# Editing a minibinder against an Acidovorax antitoxin-domain protein

The target was an antitoxin Xre/MbcA/ParS toxin-binding domain-containing protein from unclassified Acidovorax.

Target sequence: MNRHSESPENVPTPSHANADTKLDTAVTERTLLQRDLFLRAAEVFGSEGPMWMAKPHDLLNGKSPKEHATNEAGCSKVRQILNSIEYGGVV

Starting binder sequence: SSEIDELILFLINLVKDDISEEIAKTIYSELKEEIKKNGGEISAKTVKKLIEKAYSILLKALANQ

Here is the predicted structure of the unmutated complex.
Amino acid sequence: MNRHSESPENVPTPSHANADTKLDTAVTERTLLQRDLFLRAAEVFGSEGPMWMAKPHDLLNGKSPKEHATNEAGCSKVRQILNSIEYGGVV
Amino acid sequence: SSEIDELILFLINLVKDDISEEIAKTIYSELKEEIKKNGGEISAKTVKKLIEKAYSILLKALANQ
Repeated sequence: MNRHSESPENVPTPSHANADTKLDTAVTERTLLQRDLFLRAAEVFGSEGPMWMAKPHDLLNGKSPKEHATNEAGCSKVRQILNSIEYGGVV
Repeated sequence: SSEIDELILFLINLVKDDISEEIAKTIYSELKEEIKKNGGEISAKTVKKLIEKAYSILLKALANQ
């Protein structure tokens, strides 16, 4: 007959503004972390740093550092690898 | 030259889901100009400048949203 029953239950429109504000902050922090990783890779590998970030890596189960660095834990792992390479090479 | 374009597109691709096409074109143009200022050379120093400039433009764009 009619489908007048399900329309109004999904009208939480006002909370959009708050989510957008919170997203901007999180995106900014993630963006700064990504920048730092690419700068670190350039310090370790020179001009090949961006390529290193894009290539599969055994320590990341075949993912590239860029693919692995999608969350805070992944970024920390990539940073740890870069630091290990830089400090181990200087020993 | 195609190596330069690959690098610039790679850097833009990192963030393209967070920016408009207009801003992506701005980043492309700015990075090409930066490489030209450095004699067209892709050294470690130049690559770090490109990364810093790309993310500076991105962060400014995000702040204006």

All structures and binding outcomes described here were computed, not measured.

## Variant 1

The starting design, as the current lead, received valine in place of Ala44 and lysine in place of Ile51, both in helix 3. Ala44 had touched target Gly46, and Ile51 had rested against target Phe38 and Leu39.

The variant came out far behind in the prediction. No reliable binding arrangement emerged, possibly because a charged lysine is costly to bury against hydrophobic side chains.

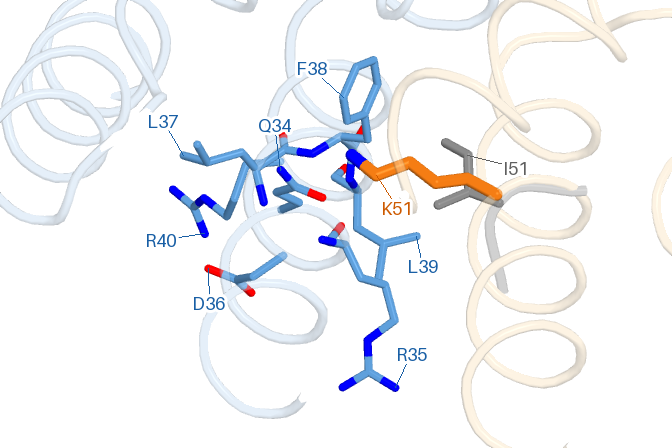
Lysine (orange) in place of Ile51 (gray), overlaid on the earlier pose near target Phe38 and Leu39 (blue). Throughout, dashed lines are the polar contacts of just the one model drawn; some don't hold up in repeat predictions, and the text doesn't count them.

## Variant 2

The binder took lysine in place of Leu14 in helix 1 and tryptophan in place of Leu62 in helix 3. Leu14 had contacted target Phe38 and Lys66, and Leu62 target Val27.

These edits were expected to reduce affinity. Lys14 reached target Gln34 and Phe38 but left Lys66, perhaps through charge repulsion. Trp62 still met target Val27, while binder Leu58 and Leu59 lost contact with target Thr31 and Leu32, respectively.

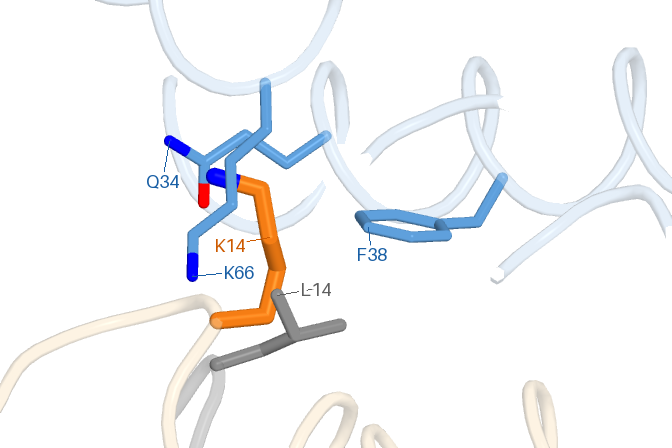
Lysine in place of Leu14, with target Gln34, Phe38 and Lys66.

## Variant 3

This variant had leucine in place of Ile42, a loop residue that had grazed target Ser47, and isoleucine in place of Ala44, which had touched target Gly46.

It came out ahead in the prediction and became the current lead. Leu42 settled against target Ser47, and Ile44 against target Glu43. Binder Val47 traded target Pro50 for Ala42 and Gly46, while binder Lys48 and Leu58 lost some packing. A closer fit around the start of helix 3 may have outweighed those losses, though either edit could be responsible.

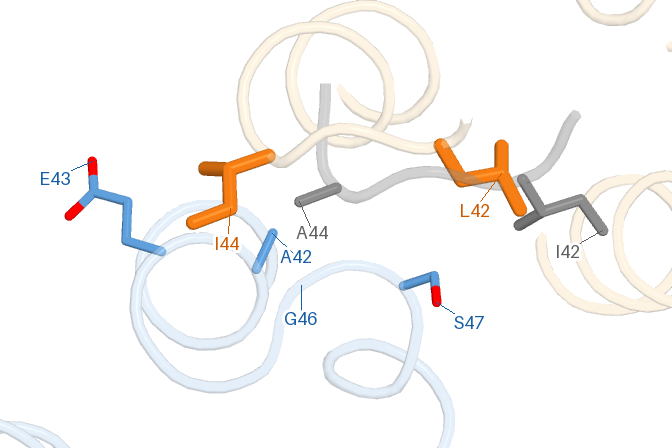
Isoleucine in place of Ala44 and leucine in place of Ile42, with target Glu43, Gly46 and Ser47.

## Variant 4

Helix 3 received methionine in place of Val47 and glutamine in place of Tyr55. Val47 had adjoined target Ala42, Gly46 and Ser47. Tyr55 had lain across target Thr31, Gln34, Arg35 and Phe38, hydrogen bonding to Gln34.

Predicted affinity fell sharply, and the binder could not be placed with confidence. Methionine may have been too long for its site, and glutamine could not supply a ring's broad surface.

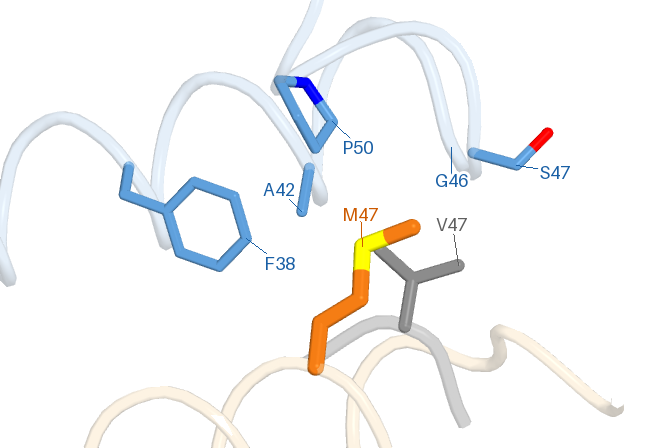
Methionine in place of Val47, with target Ala42, Gly46 and Ser47.

## Variant 5

The edits were methionine in place of Tyr55, which had covered the target helix from Thr31 to Phe38, and tryptophan in place of Leu62, which had no lasting contact in the current lead.

The prediction put this variant far behind. Met55 kept target Arg35 and Phe38 but lost Thr31 and Gln34, and Trp62 reached target Val27. A flexible hydrophobic chain seemed a poor substitute for a flat ring, although the tryptophan may also have hurt.

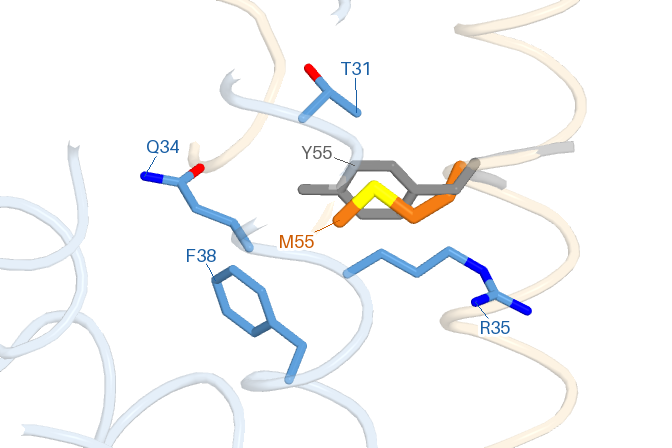
Methionine in place of Tyr55, with target Thr31, Gln34, Arg35 and Phe38.

## Variant 6

Next came alanine in place of Leu42, which had leaned on target Ser47, and methionine in place of Ile51, which had met target Phe38 and Leu39.

A large reduction in affinity was expected. The alanine only brushed target Ser47, and Met51 exchanged target Leu39 for Pro50 as neighboring contacts shifted. Branched isoleucine may fill its hydrophobic site better than methionine, and the thinner loop contact could have added to the cost.

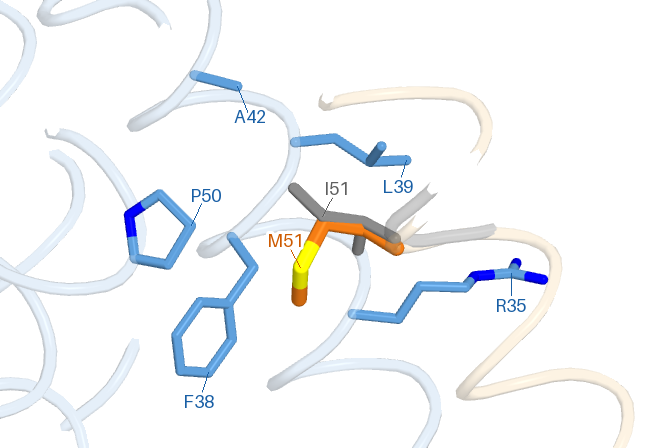
Methionine in place of Ile51, with target Phe38, Leu39 and Pro50.

## Variant 7

The binder carried phenylalanine in place of Ile44, which had touched target Glu43, and glutamate in place of Gln65, the terminal residue, which had no regular partner.

This pair came out far behind in the prediction. Phe44 contacted target Ala42 and Glu43, but binder Val47 left target Ala42 and Gly46, and binder Lys48 lost its packing against target Glu43. The bulky ring plausibly displaced its neighbors. A new salt bridge from binder Asp18 to target Arg30 did not compensate.

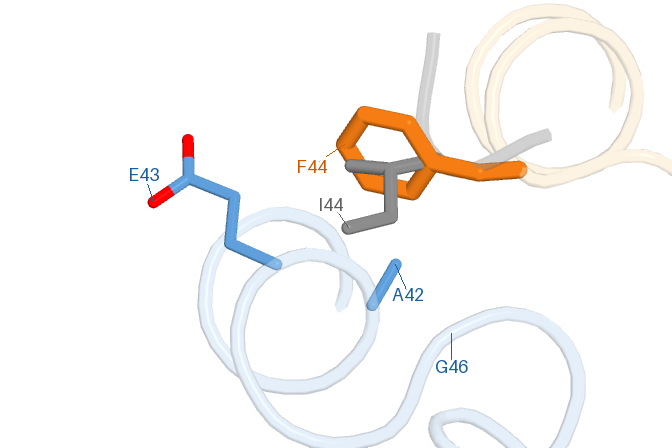
Phenylalanine in place of Ile44, with target Ala42, Glu43 and Gly46.

## Variant 8

Helix 1 took tyrosine in place of Leu7 and methionine in place of Phe10. Leu7 had touched target Pro50, and Phe10 had covered target Pro50, Met51 and Ala54.

The edits were expected to enhance affinity, and both were carried into the current lead. Tyr7 lay against target Ser47 and hydrogen bonded to its backbone. Met10 touched only target Met51, while binder Leu14 gained target Pro50 and Ala54. Some packing disappeared, including that of binder Leu42 with target Ser47. The gain may reflect the new hydrogen bond, extra room for Leu14, or both.

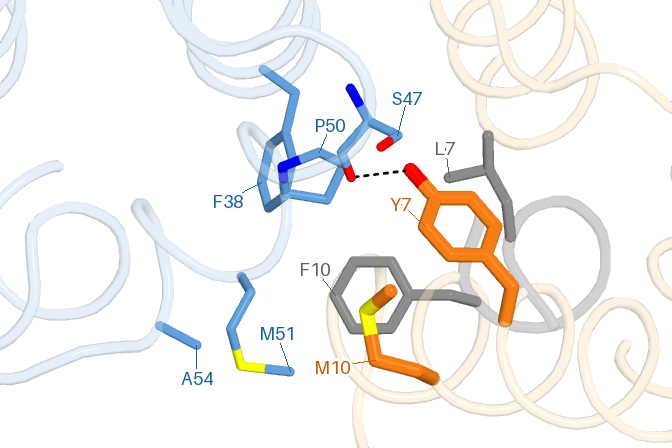
Methionine in place of Phe10 and tyrosine in place of Leu7, with target Ser47, Pro50 and Met51.

## Variant 9

This variant combined histidine in place of Ile44, by then beside target Gly46, with leucine in place of Lys60, a helix 3 residue without a persistent target contact.

Predicted affinity was essentially unchanged, so the current lead stayed. His44 touched target Glu43 and Gly46 and hydrogen bonded to the Gly46 backbone, while Leu60 remained unengaged. The new bond may merely have repaid the cost of stripping water from polar groups.

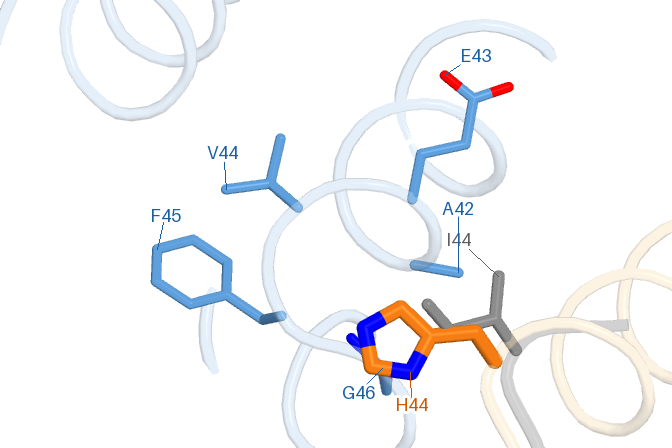
Histidine in place of Ile44, with target Glu43 and Gly46.

## Variant 10

The binder received threonine in place of Val47, which had contacted target Ser47 and Pro50, and phenylalanine in place of Tyr55, which had spanned target Thr31, Gln34, Arg35 and Phe38.

The variant came out about level in the prediction and was not kept. Thr47, similar in shape to valine, met target Ala42 and Ser47. Phe55 preserved all of tyrosine's partners, suggesting that the ring mattered more than the hydroxyl.

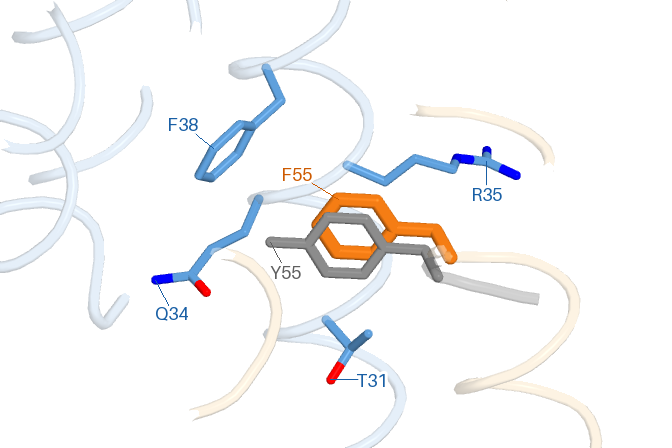
Phenylalanine in place of Tyr55, with target Thr31, Gln34, Arg35 and Phe38.

## Variant 11

Tyrosine went in place of both Leu14 and Lys48. Leu14 had touched target Phe38, Pro50 and Ala54, with a backbone hydrogen bond to target Lys66. Lys48, in helix 3, had lain along target Leu39 and formed a salt bridge with target Glu43.

Affinity was expected to drop steeply. Tyr14 hydrogen bonded to the backbone of target Pro50 instead of to Lys66. Tyr48 touched target Leu39, Ala42 and Glu43, but the salt bridge was gone. Losing that charge pair was a likely cost, possibly compounded by bulk at binder position 14.

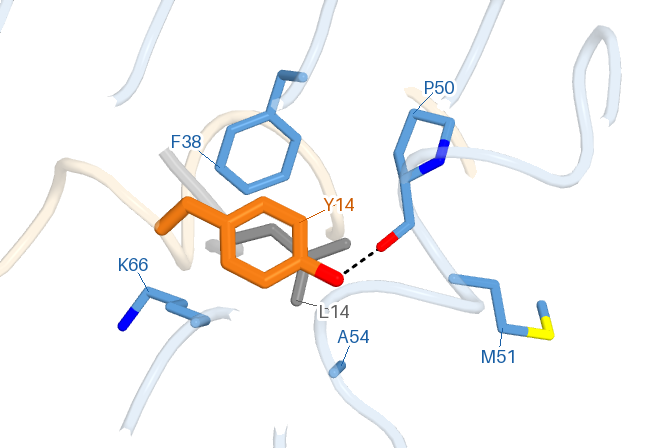
Tyrosine in place of Leu14, with target Phe38, Pro50, Ala54 and Lys66.

## Variant 12

The edits were lysine in place of Met10, which had touched target Met51, and methionine in place of Glu52, which had met target Leu39 from helix 3.

The prediction showed little difference, and the current lead stood. Lys10 still reached target Met51, and Met52 contacted target Arg35 as well as Leu39. Both positions seemed tolerant, perhaps because a long side chain can offer its carbon stem while leaving any charge in water.

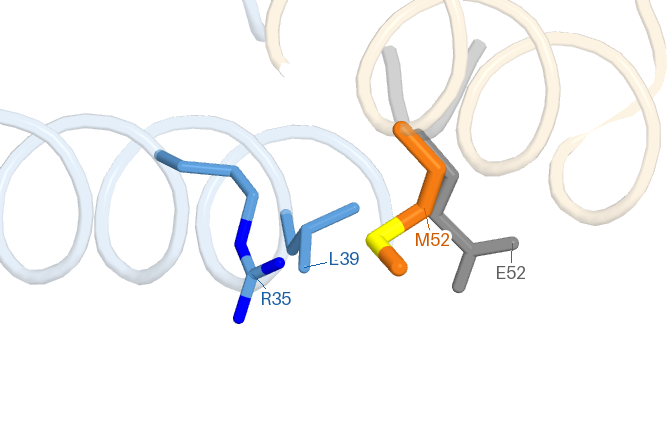
Methionine in place of Glu52, with target Arg35 and Leu39.

## Variant 13

Here the binder had isoleucine in place of Tyr7 and histidine in place of Lys48. Tyr7 had hydrogen bonded to target Ser47, and Lys48 had paired with target Glu43.

It finished far behind in the prediction. Ile7 scarcely reached target Ser47. His48 touched target Leu39 and Glu43 and hydrogen bonded to the Leu39 backbone, but formed no salt bridge. Histidine is shorter than lysine and mostly neutral, and isoleucine has no hydroxyl, so either lost interaction could explain the decline.

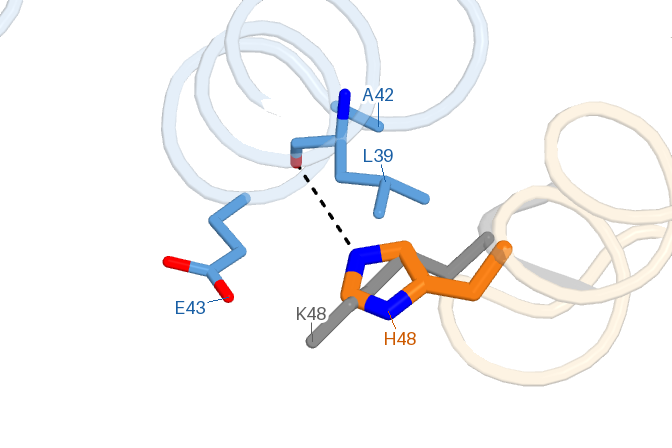
Histidine in place of Lys48, with target Leu39, Ala42 and Glu43.

## Variant 14

Helix 3 carried tyrosine in place of Ile51, which had rested on target Phe38 and Leu39, and glutamine in place of Leu59, which had touched target Thr31 and Leu32.

These edits were expected to reduce affinity greatly. Tyr51 met target Phe38 and Pro50 but lost Leu39, as methionine had, and binder Val47 gave up target Pro50. Gln59 only skimmed target Thr28 and Leu32. An oversized ring and a polar replacement for leucine probably disturbed hydrophobic packing along the helix.

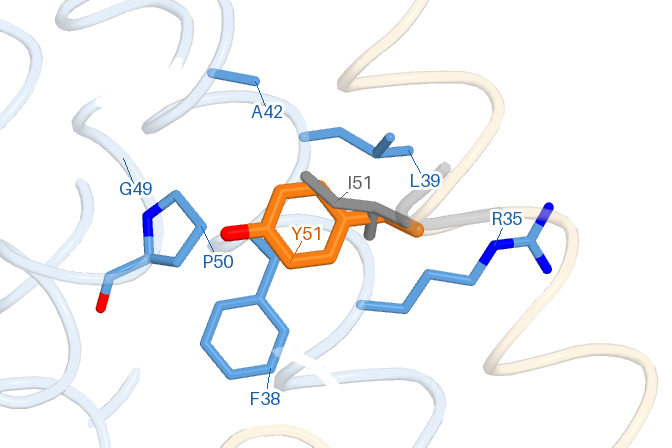
Tyrosine in place of Ile51, with target Phe38, Leu39 and Pro50.

## Variant 15

This variant paired asparagine in place of Leu14 with phenylalanine in place of Tyr55. Leu14 had sat among target Phe38, Pro50 and Ala54, and Tyr55 over target Thr31, Gln34, Arg35 and Phe38.

It roughly tied with the current lead in the prediction and was set aside. Asn14 kept target Phe38, Ala54 and the backbone bond to Lys66, and Phe55 retained the ring's contacts. A hydrogen bond from Asn14 to the backbone of target Pro50 may have offset the packing lost there.

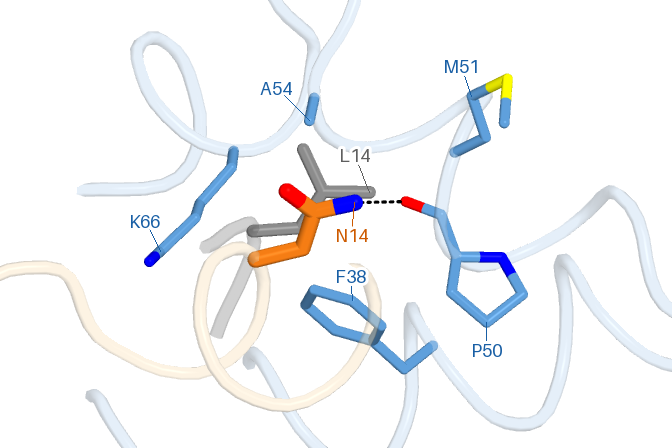
Asparagine in place of Leu14, with target Phe38, Pro50, Ala54 and Lys66.

## Variant 16

The binder took glutamine in place of Ile51 and alanine in place of Tyr55. Together, the old residues had covered target Thr31, Gln34, Arg35, Phe38 and Leu39.

The variant trailed far behind in the prediction, with no dependable model of the complex. Making one side chain polar and truncating the other probably removed much of the hydrophobic surface facing target Phe38.

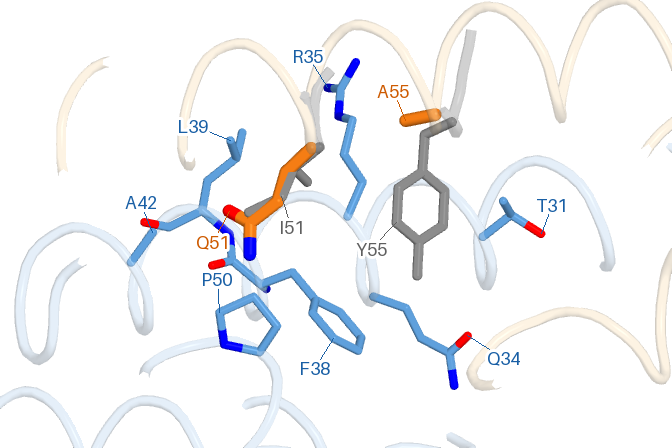
Glutamine in place of Ile51 and alanine in place of Tyr55, overlaid on the earlier pose near target Arg35, Phe38 and Leu39.

## Variant 17

The edits were tyrosine in place of Leu14, which had contacted target Phe38, Pro50 and Ala54, and phenylalanine in place of Leu59, which had adjoined target Thr31 and Leu32.

Reduced affinity was expected. Tyr14 additionally reached target Met51, and Phe59 target Thr28, but binder Met10 and Ile44 lost hold of target Met51 and Gly46, respectively. The larger rings may have gained their contacts at the expense of the overall fit.

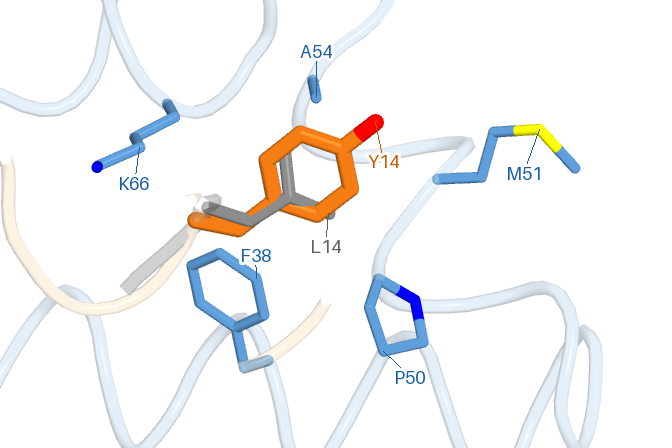
Tyrosine in place of Leu14, with target Phe38, Pro50, Met51 and Ala54.

## Variant 18

The binder received asparagine in place of Leu14, which had touched target Phe38, Pro50 and Ala54, and alanine in place of Ile44, which had met target Gly46.

Predicted affinity held about steady, and neither edit was adopted. Asn14 touched target Phe38 and bonded to the Pro50 backbone but lost Ala54 and Lys66. Ala44 only grazed target Ala42 and Gly46. The contacts did not explain why these losses cost so little.

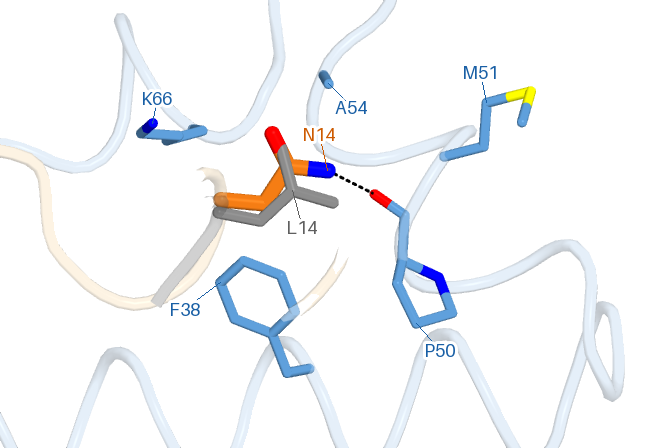
Asparagine in place of Leu14, with target Phe38, Pro50 and Ala54.

## Variant 19

This variant had alanine in place of Ile44, which had bordered target Gly46, and phenylalanine in place of Tyr55, which had covered target Thr31, Gln34, Arg35 and Phe38.

It came out about even in the prediction, leaving the current lead unchanged. Phe55 kept the same partners, and Ala44 lightly brushed target Ala42 and Gly46. Isoleucine at binder position 44 therefore seemed to contribute little in this background.

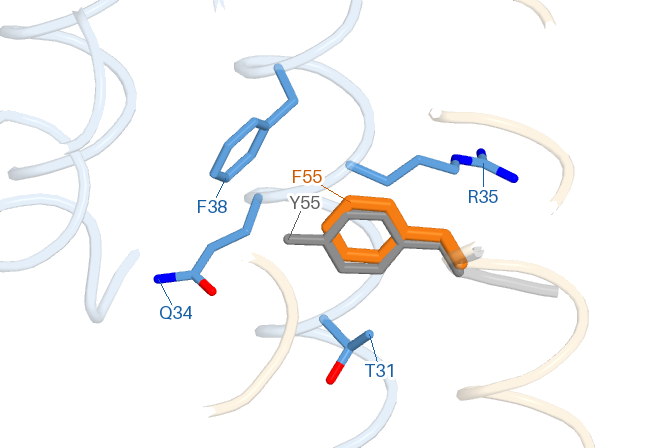
Phenylalanine in place of Tyr55, with target Thr31, Gln34, Arg35 and Phe38.

## The final design

The best design was variant 8, which came out far ahead of the start in the prediction. It carried tyrosine in place of Leu7, methionine in place of Phe10, leucine in place of Ile42 and isoleucine in place of Ala44.

Final binder sequence: SSEIDEYILMLINLVKDDISEEIAKTIYSELKEEIKKNGGELSIKTVKKLIEKAYSILLKALANQ

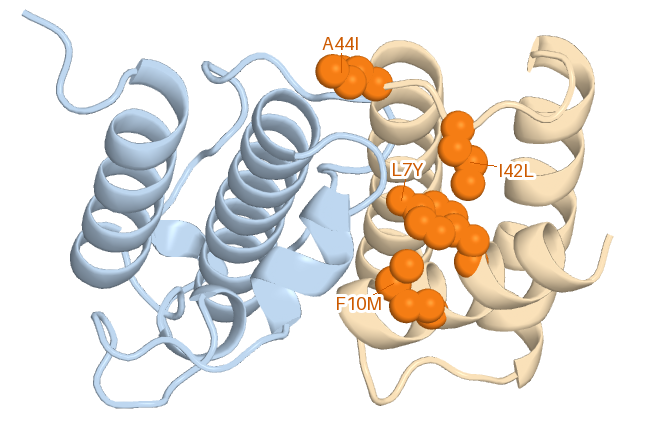
The final complex, with the target pale blue, the binder pale orange and the changed side chains as orange spheres.

## What this target wants from a binder

Because edits came in pairs, preferences at single positions are inferences. In binder helix 3, the predictions favor isoleucine at 51 against target Phe38 and Leu39, tyrosine or phenylalanine at 55 across target Thr31 to Phe38, and lysine at 48 paired with target Glu43. They also favor a small branched residue at binder position 47, and leucine at 59 against target Thr31 and Leu32.

In binder helix 1, they favor tyrosine at 7, bonded to the backbone of target Ser47, and medium-sized leucine or asparagine at 14, near target Phe38 and Pro50. Leucine at binder position 42 accompanied a gain, although its contact did not persist. Binder positions 10, 44, 52 and 60 appear more forgiving.

Designs fared better in the predictions when they avoided replacing Ile51, removing the ring at 55 or the charge at 48, or lengthening residue 47. Lysine or tyrosine at 14, phenylalanine at 44 and tryptophan at 62 also appeared only in variants that fell behind. Overall, the predictions favor side chains sized to their sites over larger ones that simply touch more of the target.